Biochemist: The target is a DUF1905 domain-containing protein from the Terrabacteria group.

Target sequence: MHIVFDGEIIFWRGPAPWYFVTVPEVESREIKAISNVVTYGWGVIPVRVRIGDTEWKTSLFPKDDRYLVPIKADIRKAEQLEEGDEVTVELEIQE

Starting antibody Fv: VH: QVQLQESGPGLVKPSQTLSLTCTVSAYSITSLAYWNWIRQHPGKGLEWIGYILVDGYTYYNPSLKSRVTISRDTSKNQFSLKLSSVTAADTAVYYCAREVVGEDDMSWGQGTTLTVSS VL: DIQMTQSPSSLSASVGDRVTITCRASQNLQFHVAWYQQKPGKVPKPLIYSGSNLESGVPSRFSGSGSGTDFTLTISSLQPEDVATYFCHQDFSFEDTFGAGTKLELK

In silico complex, binder last:
Amino acid sequence: MHIVFDGEIIFWRGPAPWYFVTVPEVESREIKAISNVVTYGWGVIPVRVRIGDTEWKTSLFPKDDRYLVPIKADIRKAEQLEEGDEVTVELEIQE
Amino acid sequence: QVQLQESGPGLVKPSQTLSLTCTVSAYSITSLAYWNWIRQHPGKGLEWIGYILVDGYTYYNPSLKSRVTISRDTSKNQFSLKLSSVTAADTAVYYCAREVVGEDDMSWGQGTTLTVSS
Amino acid sequence: DIQMTQSPSSLSASVGDRVTITCRASQNLQFHVAWYQQKPGKVPKPLIYSGSNLESGVPSRFSGSGSGTDFTLTISSLQPEDVATYFCHQDFSFEDTFGAGTKLELK
């Protein structure tokens, strides 16, 4: 499955601070419907991600009926990304 | 800082199932992290076995997938490795490791030696 | 499965020598390679992440370079405490893969 969306880089200042982009509601439901993960829950989903010229593997993490895409420090450095930036995100979900 | 400690039997006979436990301190196993098992054969390189995530999702090295189960016990803050049908080729030092989501940092346990011998 | 071919498998060098260890990947990894140092009886210690970034507390004589399929760990001036086995590691694919290691010894 291949999904493309635009999103904003958000920084979470919780106990383990990290950066992420939220997958939009429609795309999140499409991912959940195809993933065959657990009967009632939103599960963590392995994914390949591309922003700009950088591609990497990570997992989609469920929150509030959407998925979060973690954006690691080395990715942010390579693509010169900061909190608040709008990015085009490409996801490839392994089936 | 997170601390990880492996524990297990040290010696297992061929065809049996080895069982190892990683006890985690200073952080909850329900935190956003990849909880890995990695092994190192005598005099050789490292081989990644698999991980378990916060919701119980597991992903295994395809070469081991048919024999591996990784599980967790959140009440004891532990995660565990079972490897079935062991042979002498499974003799190795076994490490558990935490890989934080969104960071390029991995914290390793001290390792525990497991020997498969008749 | 991504293969990491590390060379040489072993080498001997003198204190003060420049040491170069290479790792070749079976496919393009962009920059997703790390380097580890392991002394006998010890756990692996991270040295380099994301191809070229030095881990905290690692001496500046260590450096990493390369991208794509060819990666290099360099020790600019070998010290006696650098005797160890060095591993490359990729996390580009869903399964992690390590090189077979390079055993570094003093002459």
């Amino acid at each position: 499955m291949h999904i493309v969306f635009d999103g904003e880089i958000i920084f979470w200042r919780g106990p383990a601070p990290w950066y992420f982009v939220t997958v939009p509601e429609v795309e999140s439901r499409e991912i959940k419907a195809i993933s065959n993960v657990v009967t009632y829950g939103w599960g963590v989903i392995p994914v390949r991600v591309r922003i700009g010229d950088t591609e990497w593997k990570t997992s989609l993490f469920p929150k509030d009926d959407r998925y979060l895409v973690p954006i690691k420090a080395d990715i942010r450095k390579a693509e010169q990304l900061e909190e608040g930036d709008e990015v085009t995100v490409e996801l490839e979900i392994q089936e | 800082q997170v601390q990880l400690q492996e524990s297990g039997p040290g010696l297992v006979k061929p065809s049996q199932t080895l069982s190892l436990t990683c006890t985690v301190s200073a952080y909850s196993i329900t935190s956003l992290a990849y909880w890995n098992w990695i092994r190192q054969h005598p005099g050789k390189g490292l081989e990644w076995i698999g991980y378990i995530l916060v919701d119980g999702y597991t992903y295994y090295n395809p070469s081991l997938k048919s024999r591996v189960t990784i599980s967790r016990d959140t009440s004891k803050n532990q995660f565990s490795l079972k490897l079935s049908s062991v042979t002498a080729a499974d003799t190795a030092v076994y490490y558990c490791a935490r890989e934080v989501v969104g960071e390029d940092d991995m914290s390793w346990g001290q390792g525990t030696t497991l020997t498969v011998s008749s | 499965d991504i293969q990491m071919t590390q060379s040489p498998s072993s080498l001997s060098a003198s204190v003060g020598d420049r040491v170069t260890i290479t790792c070749r990947a079976s496919q393009n990894l962009q920059f997703h390679v790390a380097w580890y140092q392991q002394k006998p009886g010890k756990v692996p210690k991270p040295l380099i992440y994301s191809g070229s970034n030095l881990e905290s507390g690692v001496p500046s004589r260590f450096s990493g370079s390369g991208s794509g399929t060819d990666f290099t760990l360099t020790i600019s001036s070998l010290q006696p405490e650098d005797v160890a086995t060095y591993f490359c590691h990729q996390d580009f694919s869903f399964e992690d893969t390590f090189g077979a290691g390079t055993k570094l010894e003093l002459k």

Structural biologist: All structures and binding effects here come from calculation rather than experiment.

Biochemist: Numbering each chain sequentially, take light-chain (LC) aspartate 96 to glutamate. The aspartate forms a salt bridge with target Lys57. Does this edit make the binder less effective?

Structural biologist: No, it is predicted to be more effective, and becomes our reference, the best design so far. LC Glu96 keeps the bridge, and its extra methylene may let it reach the lysine more comfortably.

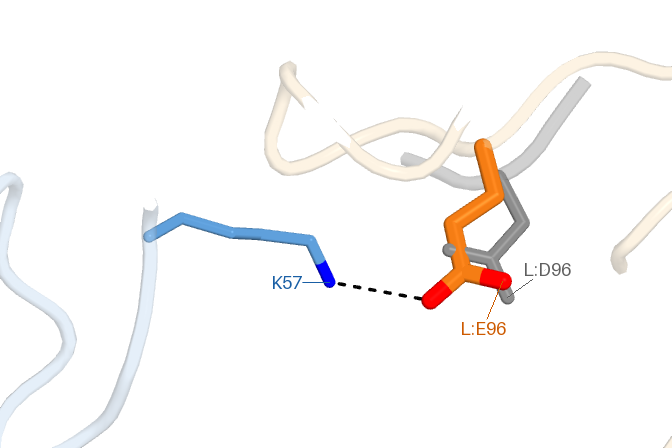
LC aspartate 96 to glutamate beside Lys57, with the old side chain gray, the new one orange and target residues blue. Here and below, any dashes link polar atoms that lie close in one sampled model; some don't hold up in repeat predictions, and the text doesn't count them.

Biochemist: Heavy-chain (HC) valine 101, in CDR-H3, rests on target Phe61 and Pro70. Does valine 101 to isoleucine retain, exceed or fall short of the reference's binding?

Structural biologist: It retains it in the prediction, so the reference stands. Isoleucine keeps Phe61 but loses Pro70, while HC Leu53 picks up target Pro46, perhaps an even trade.

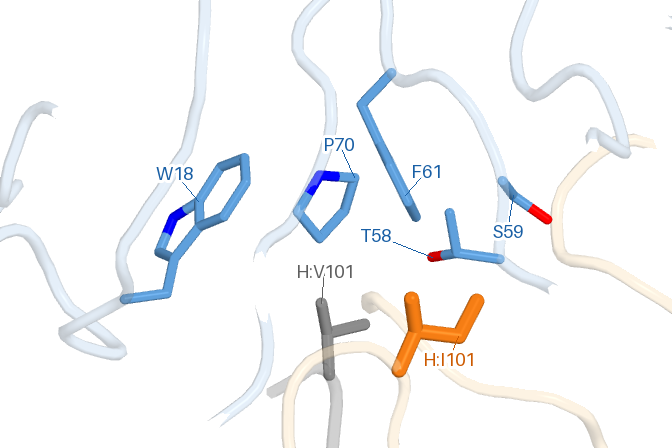
HC valine 101 to isoleucine, with target Trp18, Phe61 and Pro70.

Biochemist: Consider HC leucine 53 to phenylalanine and aspartate 55 to glutamate, with LC phenylalanine 31 to threonine and histidine 32 to tryptophan. Both HC residues contact target Val44. LC Phe31 lies against target Thr54, Asp74, Ile75 and Ala78, and LC His32 holds the target's Glu55 backbone and Trp56. Does this raise binding?

Structural biologist: It doesn't; predicted binding drops sharply, and no reliable complex emerges. Lost aromatic packing or crowding by larger side chains could be responsible.

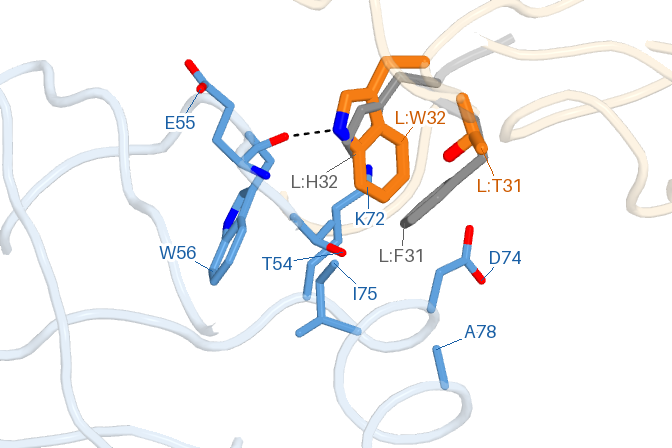
LC histidine 32 to tryptophan and phenylalanine 31 to threonine, with target Thr54, Glu55, Trp56 and Asp74.

Biochemist: What do HC serine 31 to isoleucine and aspartate 55 to serine do to complex formation? The serine has no stable contact; the aspartate touches target Val44 and hydrogen-bonds to its backbone.

Structural biologist: Complex formation is predicted to be favoured, and both edits carry forward. HC Ser55 keeps those contacts, while HC Ile31 finds no steady partner. HC Tyr34 and Tyr51 now engage target Lys57, and HC Leu32 reaches Val44, though HC Val101 leaves Phe61 and Pro70. A smaller, neutral residue 55 may ease the fit, but neither edit is tested alone.

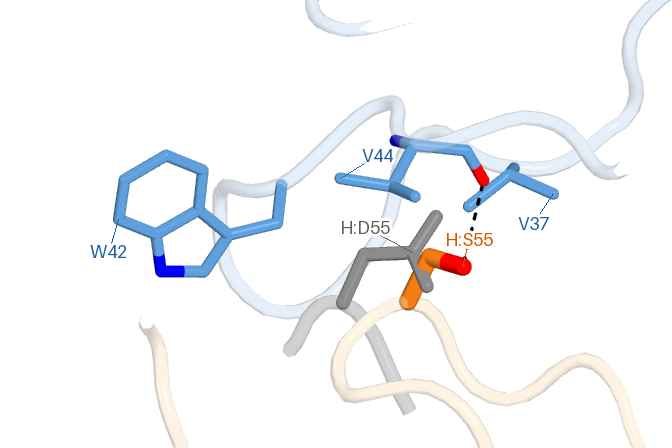
HC aspartate 55 to serine, with the old binder superposed on the new pose, near target Val37, Trp42 and Val44.

Biochemist: HC Leu32 packs against target Trp18, Val44, Ser59 and Phe61. LC Phe92 covers target Arg48 and Glu55, with a backbone hydrogen bond to Arg48. Do HC leucine 32 to aspartate and LC phenylalanine 92 to valine weaken binding?

Structural biologist: Yes, greatly, by prediction, and the binder's placement becomes uncertain. Burying a charge in a hydrophobic patch is probably costly, as is losing the ring.

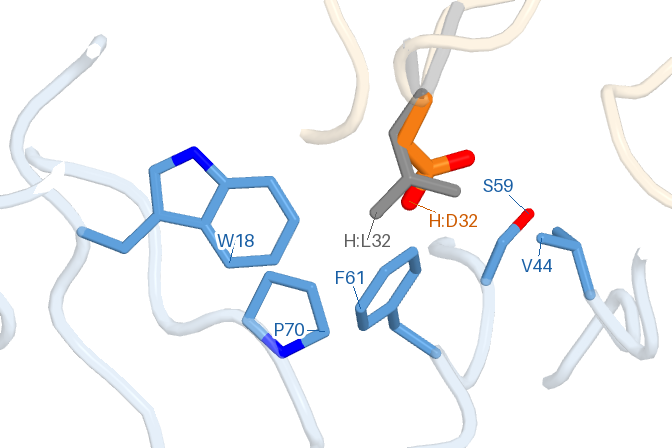
HC leucine 32 to aspartate, overlaid on the earlier pose, with target Trp18, Val44 and Phe61.

Biochemist: How do HC leucine 53 to glutamine, valine 101 to threonine and aspartate 104 to glutamate, plus LC phenylalanine 31 to isoleucine, compare with the reference? In order, the old residues graze target Val44 and Ser59, touch Thr58, pair with Lys72 near Asp74, and cover the patch around Ile75.

Structural biologist: Predicted binding falls far short, without a trustworthy pose. Both variants replacing LC Phe31 fare badly, but both also replace HC Leu53, so the cause stays open.

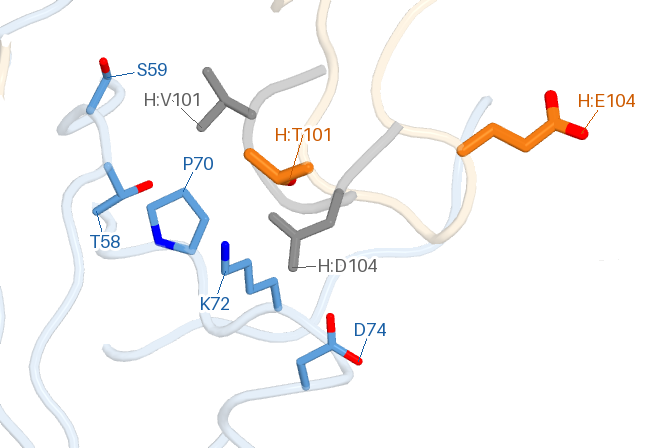
HC valine 101 to threonine and aspartate 104 to glutamate, overlaid on the earlier pose, with target Thr58, Lys72 and Asp74.

Biochemist: Do HC leucine 53 to alanine and LC phenylalanine 92 to leucine raise binding? The leucine brushes target Val44 and Ser59; the phenylalanine holds Arg48 and Glu55.

Structural biologist: They don't; they lower it greatly in the model. HC Ala53 just brushes target Pro46. LC Leu92 touches Glu55 and Trp56 but loses Arg48, and HC Tyr51 releases Lys57. A flat ring may suit the arginine better than a branched chain does.

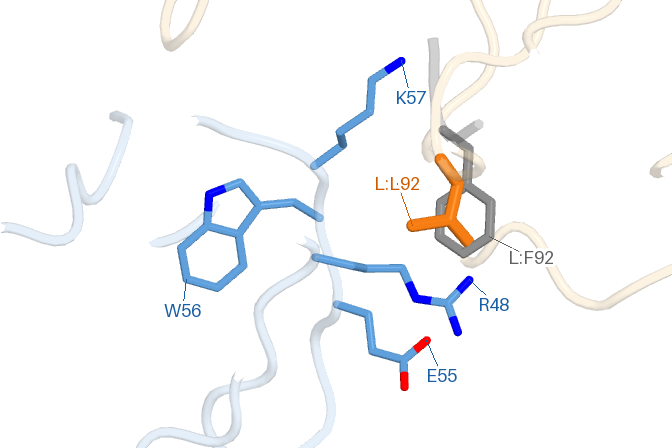
LC phenylalanine 92 to leucine, with target Arg48, Glu55 and Trp56.

Biochemist: Predict the effect of HC valine 54 to methionine with LC phenylalanine 94 to aspartate. The valine skims target Val44; the phenylalanine nestles among target Pro46, Val47, Arg48, Lys57 and Gln94.

Structural biologist: Complex formation is predicted to be strongly disfavoured, with no dependable arrangement. Despite the positive charges nearby, aspartate probably cannot replace the ring's packing, though methionine may contribute.

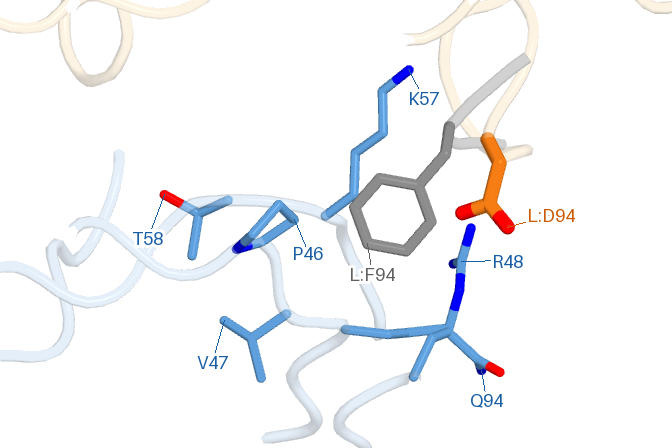
LC phenylalanine 94 to aspartate, with target Pro46, Val47, Arg48 and Lys57.

Biochemist: HC Tyr59 sits against target Pro46. Does tyrosine 59 to glycine make the binder less effective?

Structural biologist: Yes, it is modelled as less effective. The proline contact disappears, and HC Tyr34 and Tyr51 both lose target Lys57. A side chain here may support its neighbours, while glycine may loosen the backbone.

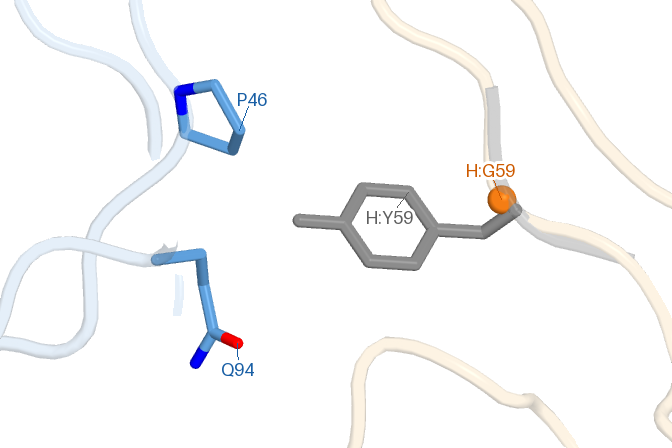
HC tyrosine 59 to glycine, with target Pro46 and Gln94.

Biochemist: Take HC tyrosine 34 to isoleucine, serine 55 to histidine and aspartate 104 to histidine, with LC serine 93 to tyrosine. The old HC residues engage target Lys57, Val44 and Lys72 respectively; the LC serine's backbone bonds to Lys57. Is the reference's binding retained, exceeded or missed?

Structural biologist: Missed by far, in the prediction. HC Ile34 and His104 lack stable contacts, while LC Tyr93 keeps the backbone bond. HC His55 adds target Thr39 and Pro46, but HC Tyr57 loses Ile45 and HC Tyr59 loses Pro46, so its bulk may displace useful neighbours.

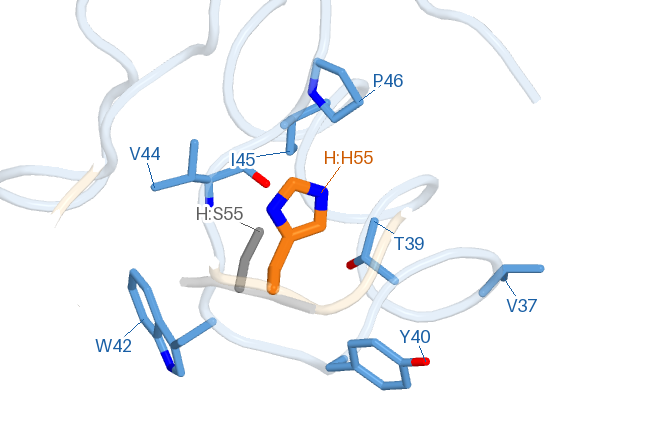
HC serine 55 to histidine, with target Thr39, Val44 and Pro46.

Biochemist: What about HC tyrosine 59 to isoleucine and glutamate 103 to tyrosine, with LC tyrosine 49 to arginine and phenylalanine 92 to tyrosine? In order, the originals touch target Pro46, graze Lys72, graze Asp74, and hold Arg48 and Glu55. Does binding rise?

Structural biologist: It doesn't; predicted binding is flat, and the reference stays. LC Arg49 forms a salt bridge with Asp74, and LC Tyr92 keeps Arg48 while adding a hydrogen bond to Glu55. HC Tyr103 makes only glancing contact, HC Ile59 loses Pro46, and HC Tyr51 loses Lys57. Gains and losses may cancel.

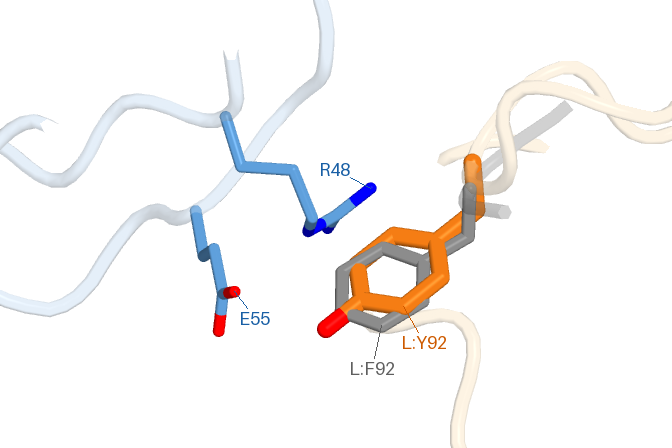
LC phenylalanine 92 to tyrosine, with target Arg48 and Glu55.

Biochemist: How do HC aspartate 104 to tyrosine and LC aspartate 91 to tyrosine affect complex formation? The first aspartate pairs with target Lys72 near Asp74; the second hardly reaches Lys57.

Structural biologist: They are predicted to leave it about unchanged, so neither is kept. HC Tyr104 loses the bridge, and LC Tyr91 bonds to Lys57 through its backbone. Repulsion from Asp74 may have offset that bridge's value.

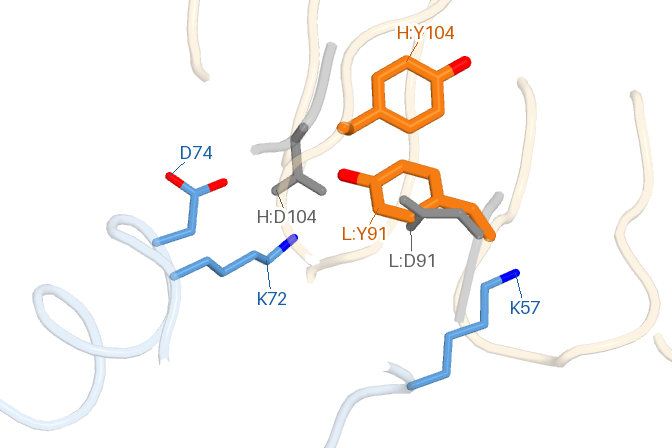
LC aspartate 91 to tyrosine and HC aspartate 104 to tyrosine, with target Lys57, Lys72 and Asp74.

Biochemist: Do HC serine 55 to aspartate and valine 101 to isoleucine, with LC glutamate 95 to leucine and glutamate 96 to serine, weaken binding? The HC residues contact target Val44 and Thr58; of the glutamates, only LC Glu96 has a steady partner, Lys57.

Structural biologist: Yes, the computed binding is weaker. HC Asp55 keeps Val44 and HC Ile101 reaches Phe61 and Pro70, but neither new LC residue makes lasting contact. Lys57 loses its salt bridge and HC Tyr34 and Tyr51, a plausible cause.

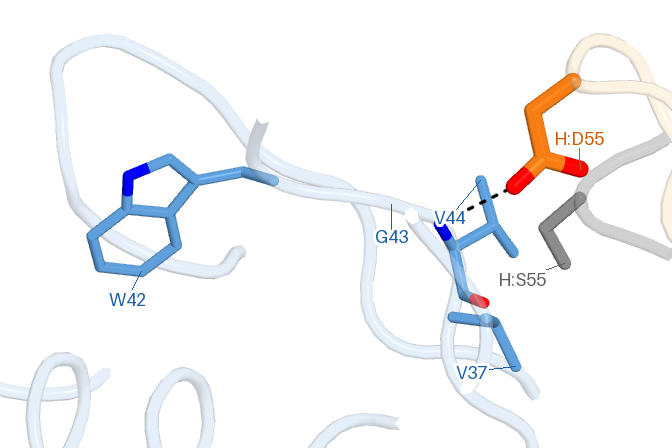
HC serine 55 to aspartate, with target Trp42, Gly43 and Val44.

Biochemist: Compare the reference with HC threonine 30 to asparagine, tyrosine 34 to histidine and tyrosine 57 to glutamine, plus LC glutamine 30 to asparagine. The threonine has no steady contact. HC Tyr34 meets target Lys57, HC Tyr57 covers Val37, Ile45 and Pro46, and LC Gln30 bonds to the Asp53 and Glu55 backbones.

Structural biologist: The variant falls well short in predicted binding. HC Asn30 stays unengaged, HC His34 and Gln57 scarcely reach the target, and HC Ser55 loses Val44. LC Asn30 keeps only the Glu55 bond. The smaller side chains probably cannot span the same gaps.

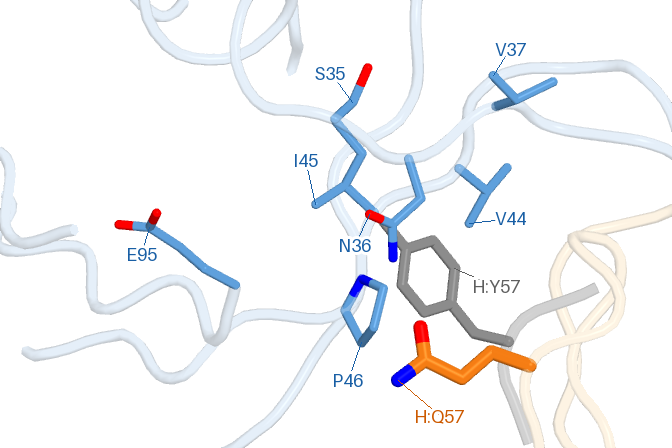
HC tyrosine 57 to glutamine, with target Val37, Ile45 and Pro46.

Biochemist: Do HC valine 100 to aspartate, valine 101 to isoleucine, glycine 102 to leucine and aspartate 104 to proline raise binding? The first has no stable contact, the second touches target Thr58, the glycine skims Lys72, and the aspartate pairs with it.

Structural biologist: They do, by prediction, and this becomes the reference. HC Leu102 settles against target Trp18 and Pro70, HC Ile101 keeps Thr58, and HC Asp100 and Pro104 have no steady partners. New hydrophobic packing may outweigh the lost bridge, and proline may stiffen the loop, but no edit earns the credit alone.

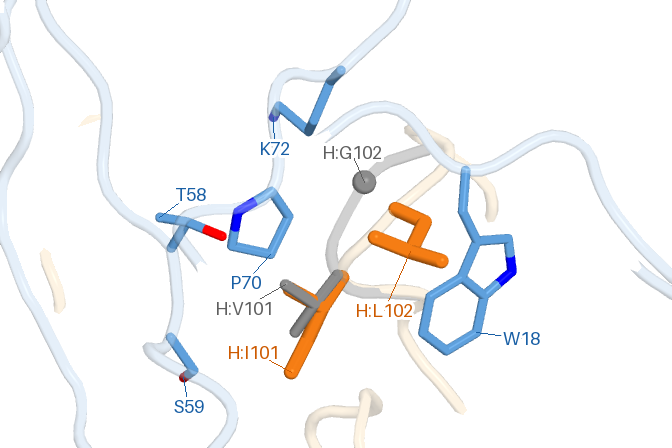
HC valine 101 to isoleucine and glycine 102 to leucine, with target Trp18, Thr58 and Pro70.

Biochemist: Which design is best overall?

Structural biologist: That one, with a confidently modelled interface and far better predicted binding than the start. It carries LC Glu96 and HC Ile31, Ser55, Asp100, Ile101, Leu102 and Pro104.

Final sequence: VH: QVQLQESGPGLVKPSQTLSLTCTVSAYSITILAYWNWIRQHPGKGLEWIGYILVSGYTYYNPSLKSRVTISRDTSKNQFSLKLSSVTAADTAVYYCAREDILEPDMSWGQGTTLTVSS VL: DIQMTQSPSSLSASVGDRVTITCRASQNLQFHVAWYQQKPGKVPKPLIYSGSNLESGVPSRFSGSGSGTDFTLTISSLQPEDVATYFCHQDFSFEETFGAGTKLELK

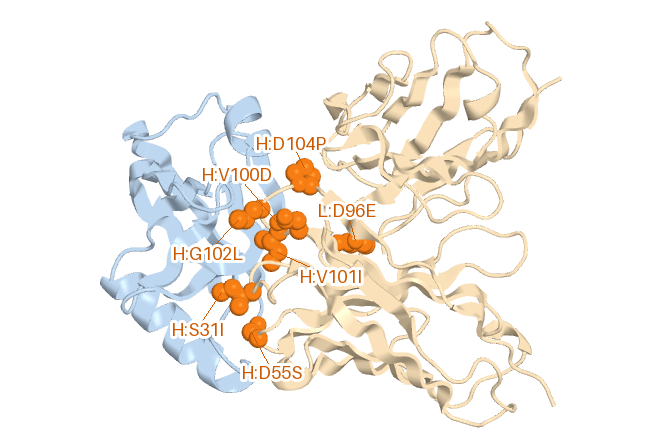
The final complex, with the target pale blue, the binder pale orange and side chains that differ from the start as orange spheres.

Biochemist: What does this target want from a binder?

Structural biologist: The predictions favor surrounding target Lys57 with LC Glu96, HC Tyr34 and HC Tyr51. They favor aromatic rings at LC 31, 92 and 94, against the target's Ile75, Arg48 and Pro46 regions, and at HC 57 and 59 beside Pro46. Hydrophobic residues at HC 31, 32 and 102 suit the surface formed by target Trp18, Val44, Phe61 and Pro70. A small, neutral HC 55 suits Val44, while LC Gln30 and His32 hold the target's backbone around Glu55.

They argue against charges at HC 32 or LC 94, glycine at HC 59 and shrinking the contacting rings, whereas the salt bridge to target Lys72 looks dispensable. Most of this is inferred from combined edits; the LC 96 and HC 59 preferences have the most direct support.